# A minibinder at a helical face of molybdenum cofactor guanylyltransferase

A histidine stood out from one helix of the target, molybdenum cofactor guanylyltransferase from Reinekea, in a site that also included an alanine, an isoleucine, two glutamates and an arginine. A minibinder of 75 residues was modified against this site in steps, each compared with the best design so far, the incumbent. Every structure and outcome described here was computed, and none was measured.

Target sequence: MAVSMTRAVLVLSGGQSRRMKQDKSQLIYKGQTLLNWQVDRFKEAGYRVICQLKDRYPGYLGPLAGIDAALNQHQAILHWVVTPVDMPKLPIELVAQLFHEGQRQKVPVAFDHAPLPLYLQNTAKVRDILTEWLQSKNGKRSVYALIEELGGHWMPATHAKQELNNINTPEEWQKVIAVE

Starting binder: MSPIKIVFEYTRRMQASENMEDFNAIAAELIKYLAAQPPSEETERAKFFMKHVLALEGTDATERHARQEAERRRQ

In silico complex, binder last:
């Protein structure tokens, strides 16, 4: 019932990376798929987790399509942190920071001009912008553009910059699993 | 036991609190626990996490328990 103050973490598992030659969400990390590992760790931290939603539009239109699907399917959930699946080192405390600062600021919040991870409010205005952009052949497709459109706030990630790196190559993946 | 995982446990207890007195007791216990931990990078990250969690869960608990109180008074 208290869904108006409910928070959710969206784990984005977009299309295959050319450099990785496979779906990153299915990489094995600590005995699980990377996706399941991310879902389980956010659930352990106390978050409702959303993932693997079908985009509302055919073809892959980028990360905004995944955000659009989540916000439209869960309109009663106001507060969102959007995380990429390929960032297994993202510290949980930064997710809490994003929720806290985002709820205070009431605009998108992200780190160091990197568009993910991102705090975003699920308002009718945000959903309408996403619909307009995704339905237009020449509409904007980047999360960065959405943050700028909504007057987002950028925080420094001072002590966690390496932890905010995406995994883009098999070599980078080997480094992640070797550091235990 | 990892300090941040202790905060996870307390977060679940705070989310399940029955009233604000219960919430505040759980929060106070967590604060005391982390204050007693040896200085370390892990402890400092857990304290940082706790600060944000307490703010977020405190707001949620305040609204949840105020709503429950209002429901009782309607009877």
């Amino acid at each position: 019932m208290a869904v108006s103050m409910t928070r959710a973490v969206l784990v984005l598992s977009g299309g295959q990376s050319r450099r990785m030659k496979q779906d990153k969400s299915q990489l094995i990390y600590k005995g699980q798929t990377l996706l399941n590992w991310q879902v389980d760790r956010f659930k352990e931290a106390g978050y409702r987790v959303i993932c693997q939603l079908k985009d509302r539009y055919p073809g892959y239109l980028g990360p905004l399509a995944g955000i659009d699907a989540a916000l439209n399917q869960h309109q009663a959930i106001l507060h969102w942190v959007v995380t990429p699946v390929d960032m297994p080192k993202l510290p949980i405390e930064l997710v809490a920071q994003l929720f806290h600062e985002g709820q205070r600021q009431k605009v998108p919040v992200a780190f160091d001009h990197a568009p993910l991870p991102l705090y975003l409010q699920n308002t009718a205005k945000v959903r309408d912008i996403l619909t307009e952009w995704l339905q237009s052949k020449n509409g904007k497709r980047s999360v960065y553009a959405l943050i700028e459109e909504l007057g987002g706030h950028w925080m420094p990630a001072t002590h966690a910059k390496q932890e905010l790196n995406n995994i883009n190559t098999p070599e980078e993946w080997q480094k992640v699993i070797a550091v235990e | 036991m990892s300090p941040i995982k202790i905060v996870f446990e307390y977060t679940r207890r705070m989310q399940a609190s029955e009233n604000m007195e219960d919430f505040n007791a759980i929060a106070a216990e967590l604060i005391k626990y982390l204050a007693a931990q040896p200085p370390s990078e892990e402890t400092e990250r857990a304290k940082f996490f706790m600060k944000h969690v307490l703010a977020l869960e405190g707001t949620d608990a305040t609204e949840r328990h105020a709503r429950q109180e209002a429901e009782r008074r309607r009877q």

The starting binder used its first and third helices. From the first, K5, F8 and R12 gathered around the target's E44. From the third, F48, F49, H52 and L56 lay along the target helix running from I92 to H100. Salt bridges joined binder R45 to target E93, and binder E57 and D60 to target R7. All replacements below were made in the binder.

## Step 1: Positions 12, 49 and 63

The replacements R to F at position 12, F to M at position 49 and E to A at position 63 together ranked far worse than the starting design. R12 had hydrogen-bonded to the backbone of target E44, F49 had rested against target I92, E93 and A96, and E63 had only grazed target M5. The variant had no reliable bound pose. Losing the hydrogen bond or the ring at 49 could have been responsible, and the starting design was kept.

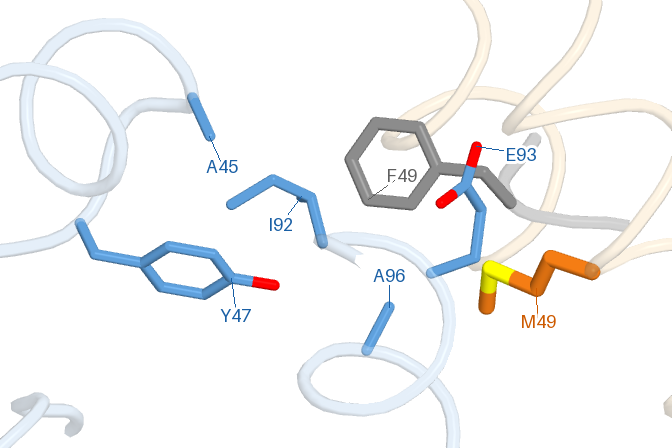
F to M at position 49 near target I92, E93 and A96, with the old side chain gray, the new one orange and target residues blue. Here and below, any dashes link polar atoms that lie close in one sampled model; the description keeps to bonds found in a majority of the models.

## Step 2: Positions 49 and 63

With F to M at position 49 and E to Y at position 63, predicted affinity was much lower. Again the binder could not be placed with confidence, although R12 was intact. Flexible methionine may have been a poor substitute for a broad, rigid ring over target I92 and A96, but position 63 had changed in both attempts.

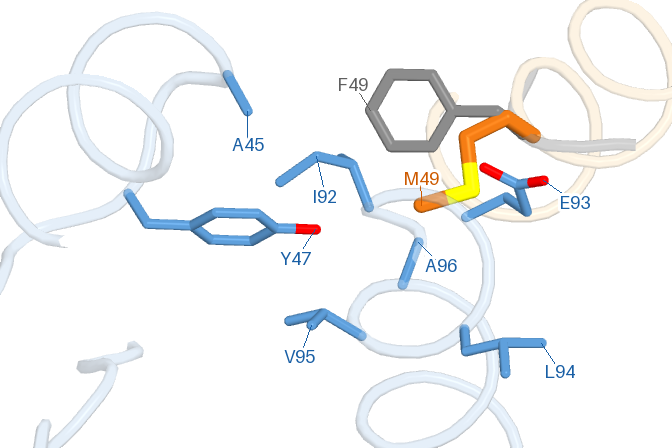
F to M at position 49, overlaid on the earlier pose, with target I92, E93 and A96.

## Step 3: Positions 8 and 52

Combining F to I at position 8 with H to F at position 52 was predicted to be helpful, and this variant became the incumbent. F8 had touched target E44, A45 and I92, whereas I8 reached only A45. F52 kept the histidine's packing against target A96, Q97 and H100 but gave up its hydrogen bond to H100. Binder K5 also lost its salt bridge to E44, and binder A55 its contact with H100.

The design thus improved while shedding contacts. A nonpolar ring may have covered target A96 at a lower cost in desolvation, although neither replacement was tested alone.

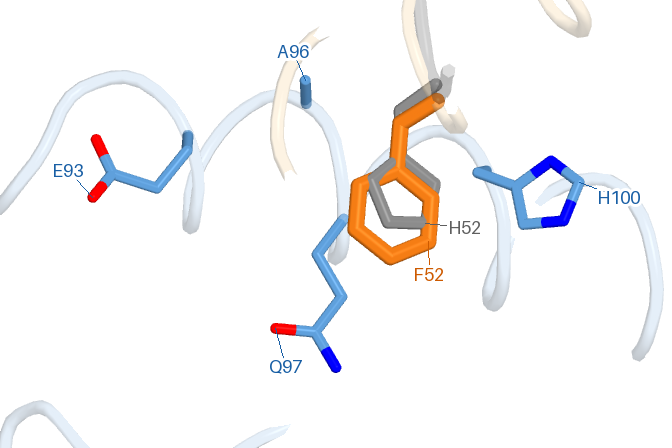
H to F at position 52, with target A96, Q97 and H100.

## Step 4: Positions 15 and 56

The modelled interaction got much weaker with Q to S at position 15 and L to N at position 56. Q15 had leaned on target A2, while serine made no lasting contact. L56 had nestled among target A96, F99 and H100. Asparagine still touched H100 and hydrogen-bonded to the backbone of A96, but no longer reached F99. A polar amide was probably a poor exchange for leucine in these largely nonpolar surroundings, though the loss at 15 may have contributed.

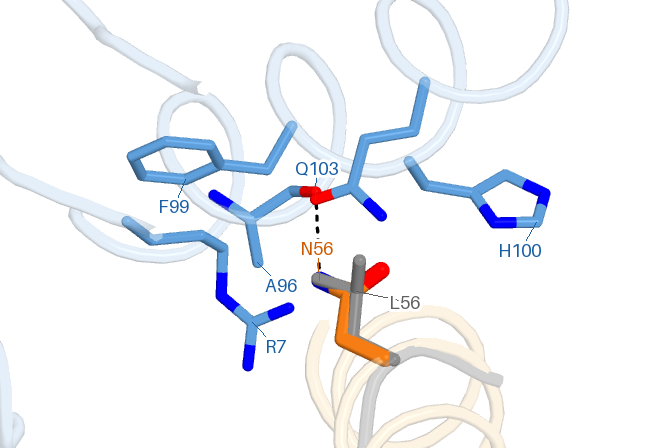
L to N at position 56, with target A96, F99 and H100.

## Step 5: Positions 49, 52 and 60

A variant carrying F to V at position 49, F to I at position 52 and D to E at position 60 was far inferior by the score. The two rings had covered the target helix from I92 to H100, and D60 had paired with target R7. No dependable pose remained. Since glutamate preserved the charge, the likelier cause was the pair of smaller, β-branched side chains, which offered less surface and generally suit helices less well.

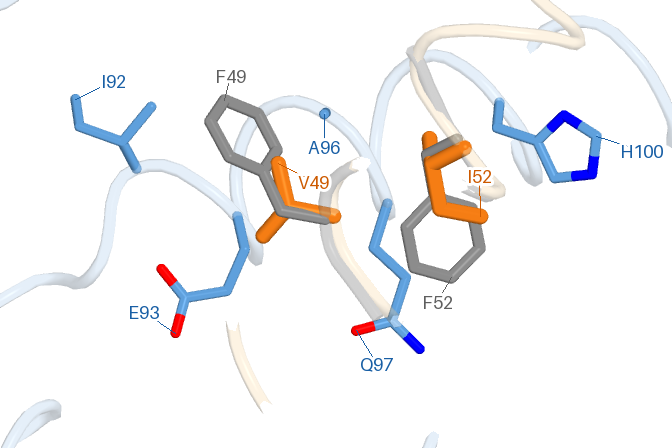
F to V at position 49 and F to I at position 52, overlaid on the earlier pose, with target I92, A96 and H100.

## Step 6: Position 15

Predicted affinity was higher with Q to R at position 15, which was carried forward. Glutamine had packed against target A2, whereas arginine hydrogen-bonded to the backbone of target G46. The gain belonged to this replacement alone, plausibly because a long side chain tipped with hydrogen-bond donors could reach an exposed carbonyl in the loop.

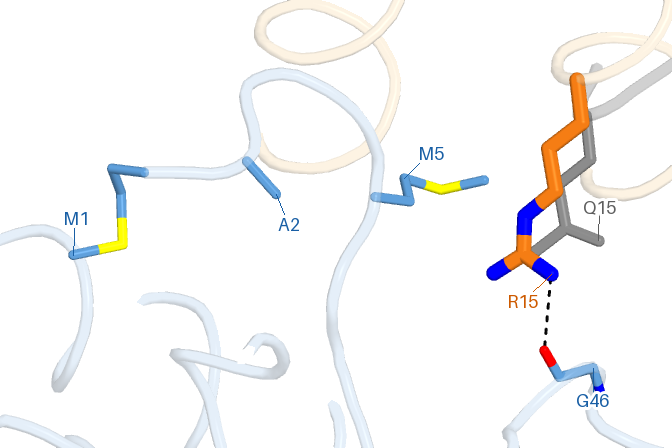
Q to R at position 15, with target M1, A2 and G46.

## Step 7: Positions 45 and 60

Changing R to Y at position 45 and D to A at position 60 was predicted to be very harmful. R45 had formed a salt bridge with target E93, and D60 with target R7, at opposite ends of the third helix's contact strip. Neither new residue was charged, and the pose became uncertain. The ion pairs may have held the helix in register, but their separate contributions were unresolved.

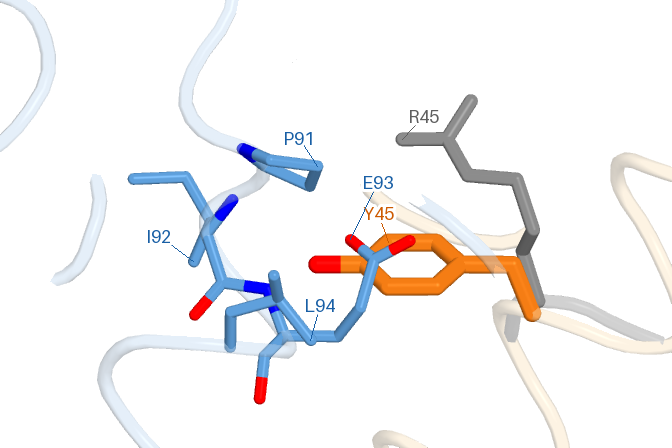
R to Y at position 45, overlaid on the earlier pose, with target I92 and E93.

## Step 8: Positions 15, 45 and 52

Together, R to S at position 15, R to L at position 45 and F to E at position 52 ranked much worse. They removed the side chains that had bonded to target G46, paired with target E93 and covered target A96. No trustworthy complex emerged. A carboxylate over that alanine would probably have been costly to bury, but any of the changes could have mattered.

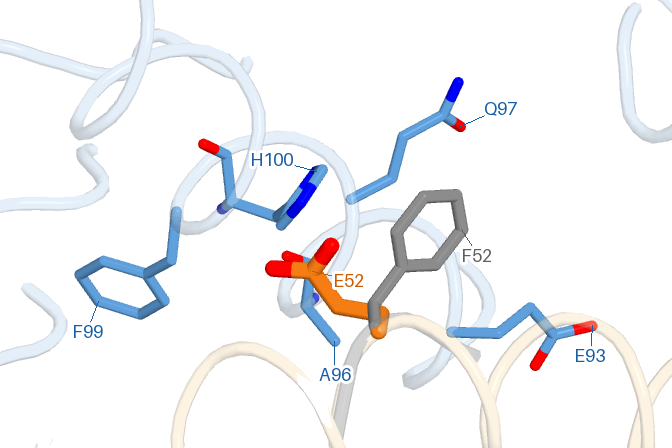
F to E at position 52, overlaid on the earlier pose, with target A96, Q97 and H100.

## Step 9: Positions 15, 49 and 57

The replacements R to L at position 15, F to N at position 49 and E to Y at position 57 left predicted affinity far lower. E57 had by then only brushed target R7, so the other losses looked more serious. Leucine could not reproduce the side-chain hydrogen bond to target G46, and asparagine offered little nonpolar surface to target I92 and A96. Without a credible pose, these explanations remained inferences.

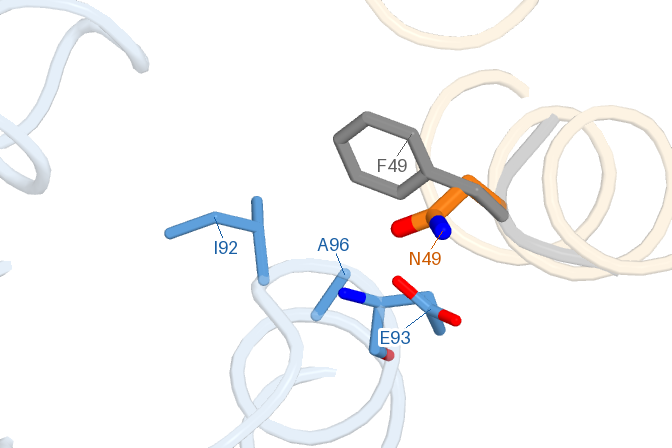
F to N at position 49, overlaid on the earlier pose, with target I92, E93 and A96.

## Step 10: Positions 49 and 67

Pairing F to W at position 49 with R to T at position 67 was predicted to be harmless, but offered no clear gain, so the incumbent stayed. Tryptophan retained target I92 and E93 and touched A45 instead of A96. Binder I8 shifted from A45 to E44, and binder R15 gained packing against G46. Neither residue at 67 engaged the target steadily. Beside the methionine, valine and asparagine variants, this suggested that position 49 needed a large aromatic face.

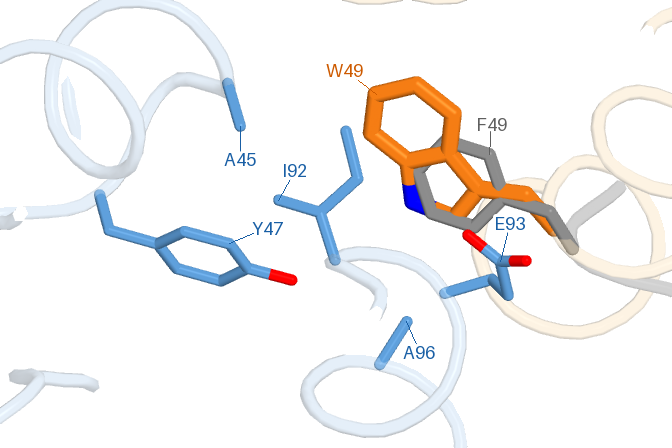
F to W at position 49, with target A45, I92, E93 and A96.

## Step 11: Positions 12 and 45

With R to N at position 12 and R to A at position 45, the design was far inferior by the score. The arginines had engaged the backbone of target E44 and the carboxylate of target E93, and their shorter, neutral successors yielded no convincing pose. Every variant lacking R45 had so far fared badly, though always with other replacements present.

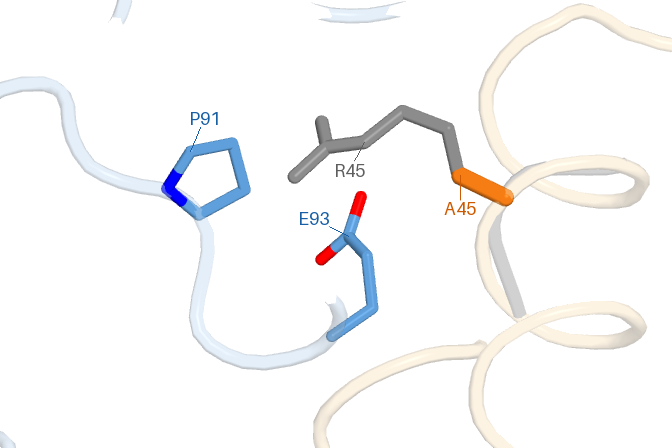
R to A at position 45, overlaid on the earlier pose, with target P91 and E93.

## Step 12: Positions 11, 59 and 65

The modelled interaction got stronger with T to I at position 11, T to E at position 59 and H to F at position 65, and all three entered the incumbent. None of the old residues had held a steady target contact. I11 now packed against target M1, E59 hydrogen-bonded to target Q103, and F65 remained uninvolved. Binder R15 also settled against M1 and G46. The interface appeared to have grown at its edges, with a nonpolar partner for methionine and an acceptor for glutamine, but the credit could not be divided.

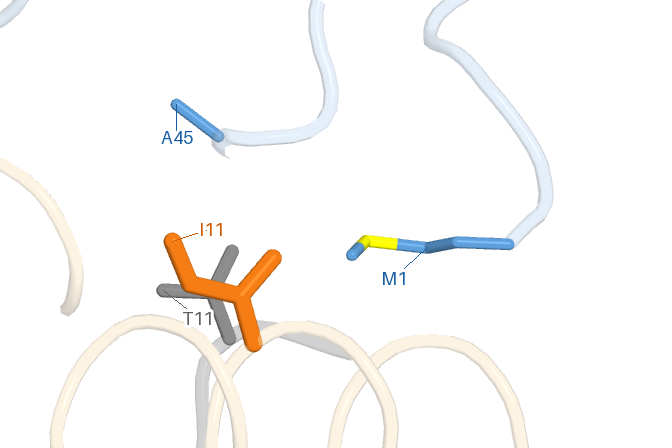
T to I at position 11, with target M1 and A45.

## Step 13: Position 60

After D to E at position 60, the design ranked about the same, and aspartate was retained. Glutamate preserved the salt bridge to target R7, added hydrogen bonds to target S4 and T6, and packed against S4 and R7. The extra contacts did not translate into a gain. The tolerance did support attributing the result of step 5 to the lost rings.

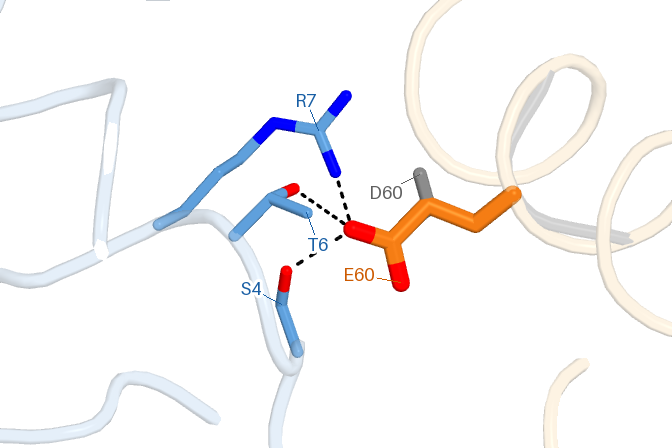
D to E at position 60, with target S4, T6 and R7.

## Step 14: Position 12

Replacing R to K at position 12 left predicted affinity essentially unchanged, and arginine stayed. In this incumbent, R12 lay against target M1 rather than bonding to E44, and lysine did likewise. Either long side chain could presumably offer its aliphatic stem to the methionine.

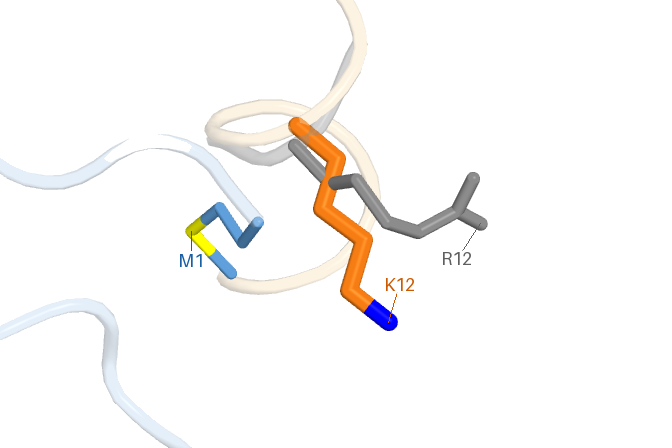
R to K at position 12, with target M1.

## Step 15: Position 48

The replacement F to Y at position 48 was predicted to be harmful and was discarded. Tyrosine kept the packing against target E93 and Q97, reached target H159 and added a hydrogen bond to Q97. These contacts did not explain the decline, although the hydroxyl may have cost more to desolvate than its bond returned.

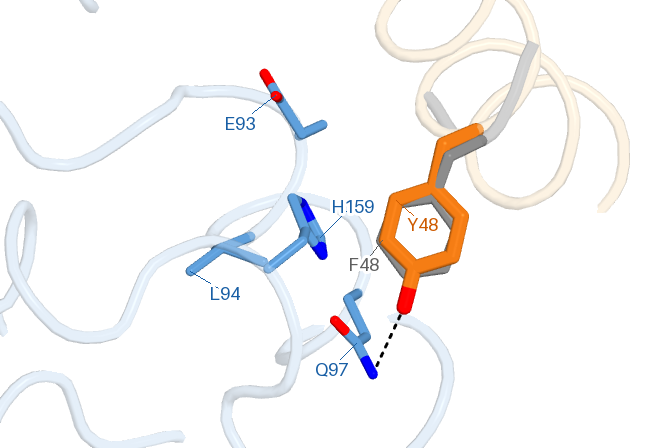
F to Y at position 48, with target E93, Q97 and H159.

## Step 16: Position 45

With R to E at position 45, the design ranked worse than the incumbent. Arginine's packing and salt bridge with target E93 gave way to one carboxylate close to another. This isolated change supported a preference for positive charge here. The decline was smaller than in steps 7, 8 and 11, suggesting that their accompanying replacements had also mattered.

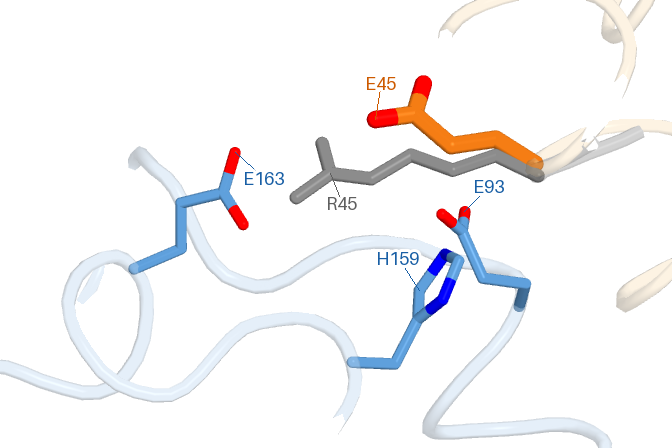
R to E at position 45, with target E93, H159 and E163.

## Step 17: Positions 11, 12 and 15

The combination of I to Y at position 11, R to I at position 12 and R to I at position 15 made the modelled interaction much weaker. Y11 left target M1 for A45, G46 and Y47, while I12 touched M1 and G46. I15 lay against target A2, V3 and S4, without arginine's hydrogen bonds to the backbones of A2 and G46. Binder E57 regained its salt bridge to target R7. The new contacts evidently did not compensate, perhaps because the lost backbone bonds had helped to locate the first helix.

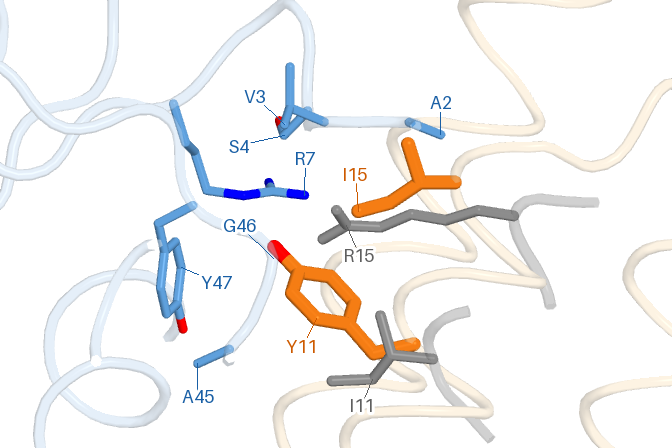
I to Y at position 11 and R to I at position 15, with target A2, V3, S4, A45, G46 and Y47.

## What the predictions favored

The best design was the incumbent from step 12, which ranked far better than the start and had a confidently predicted interface. It differed from the start in carrying I8, I11, R15, F52, E59 and F65.

Final binder: MSPIKIVIEYIRRMRASENMEDFNAIAAELIKYLAAQPPSEETERAKFFMKFVLALEGEDATERFARQEAERRRQ

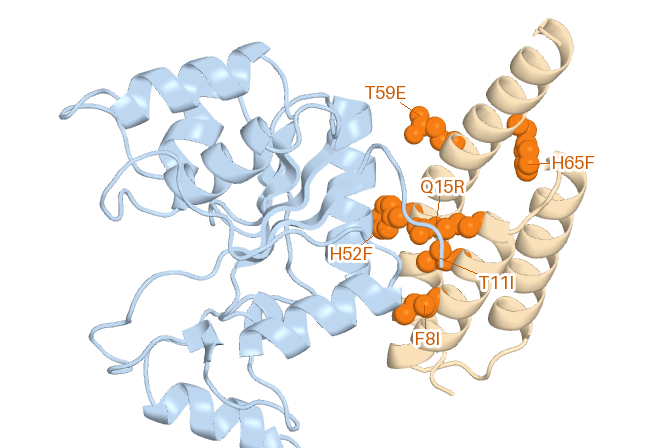
The final complex, with the target pale blue, the binder pale orange and side chains that differ from the start as orange spheres.

The predictions favored a nonpolar strip on the binder's third helix, laid along the target from I92 to H100. It comprised phenylalanine at 48 and 52, phenylalanine or tryptophan at 49, and leucine at 56. Around it they favored complementary polar groups: arginine at 45 for target E93, either acidic residue at 60 for target R7, and possibly glutamate at 59 for target Q103.

On the first helix, the clearest preference was arginine at 15, donating hydrogen bonds to the target's loop backbone. Isoleucines at 8 and 11 suited target A45 and M1, though both arrived with other replacements, and position 12 accepted arginine or lysine.

The predictions disfavored a hydroxyl on the ring at 48 and a negative charge at 45. On the less direct evidence of combined replacements, they also disfavored smaller or polar side chains in the nonpolar strip, and the loss of arginine at 15. Added contacts alone were a poor guide to predicted affinity.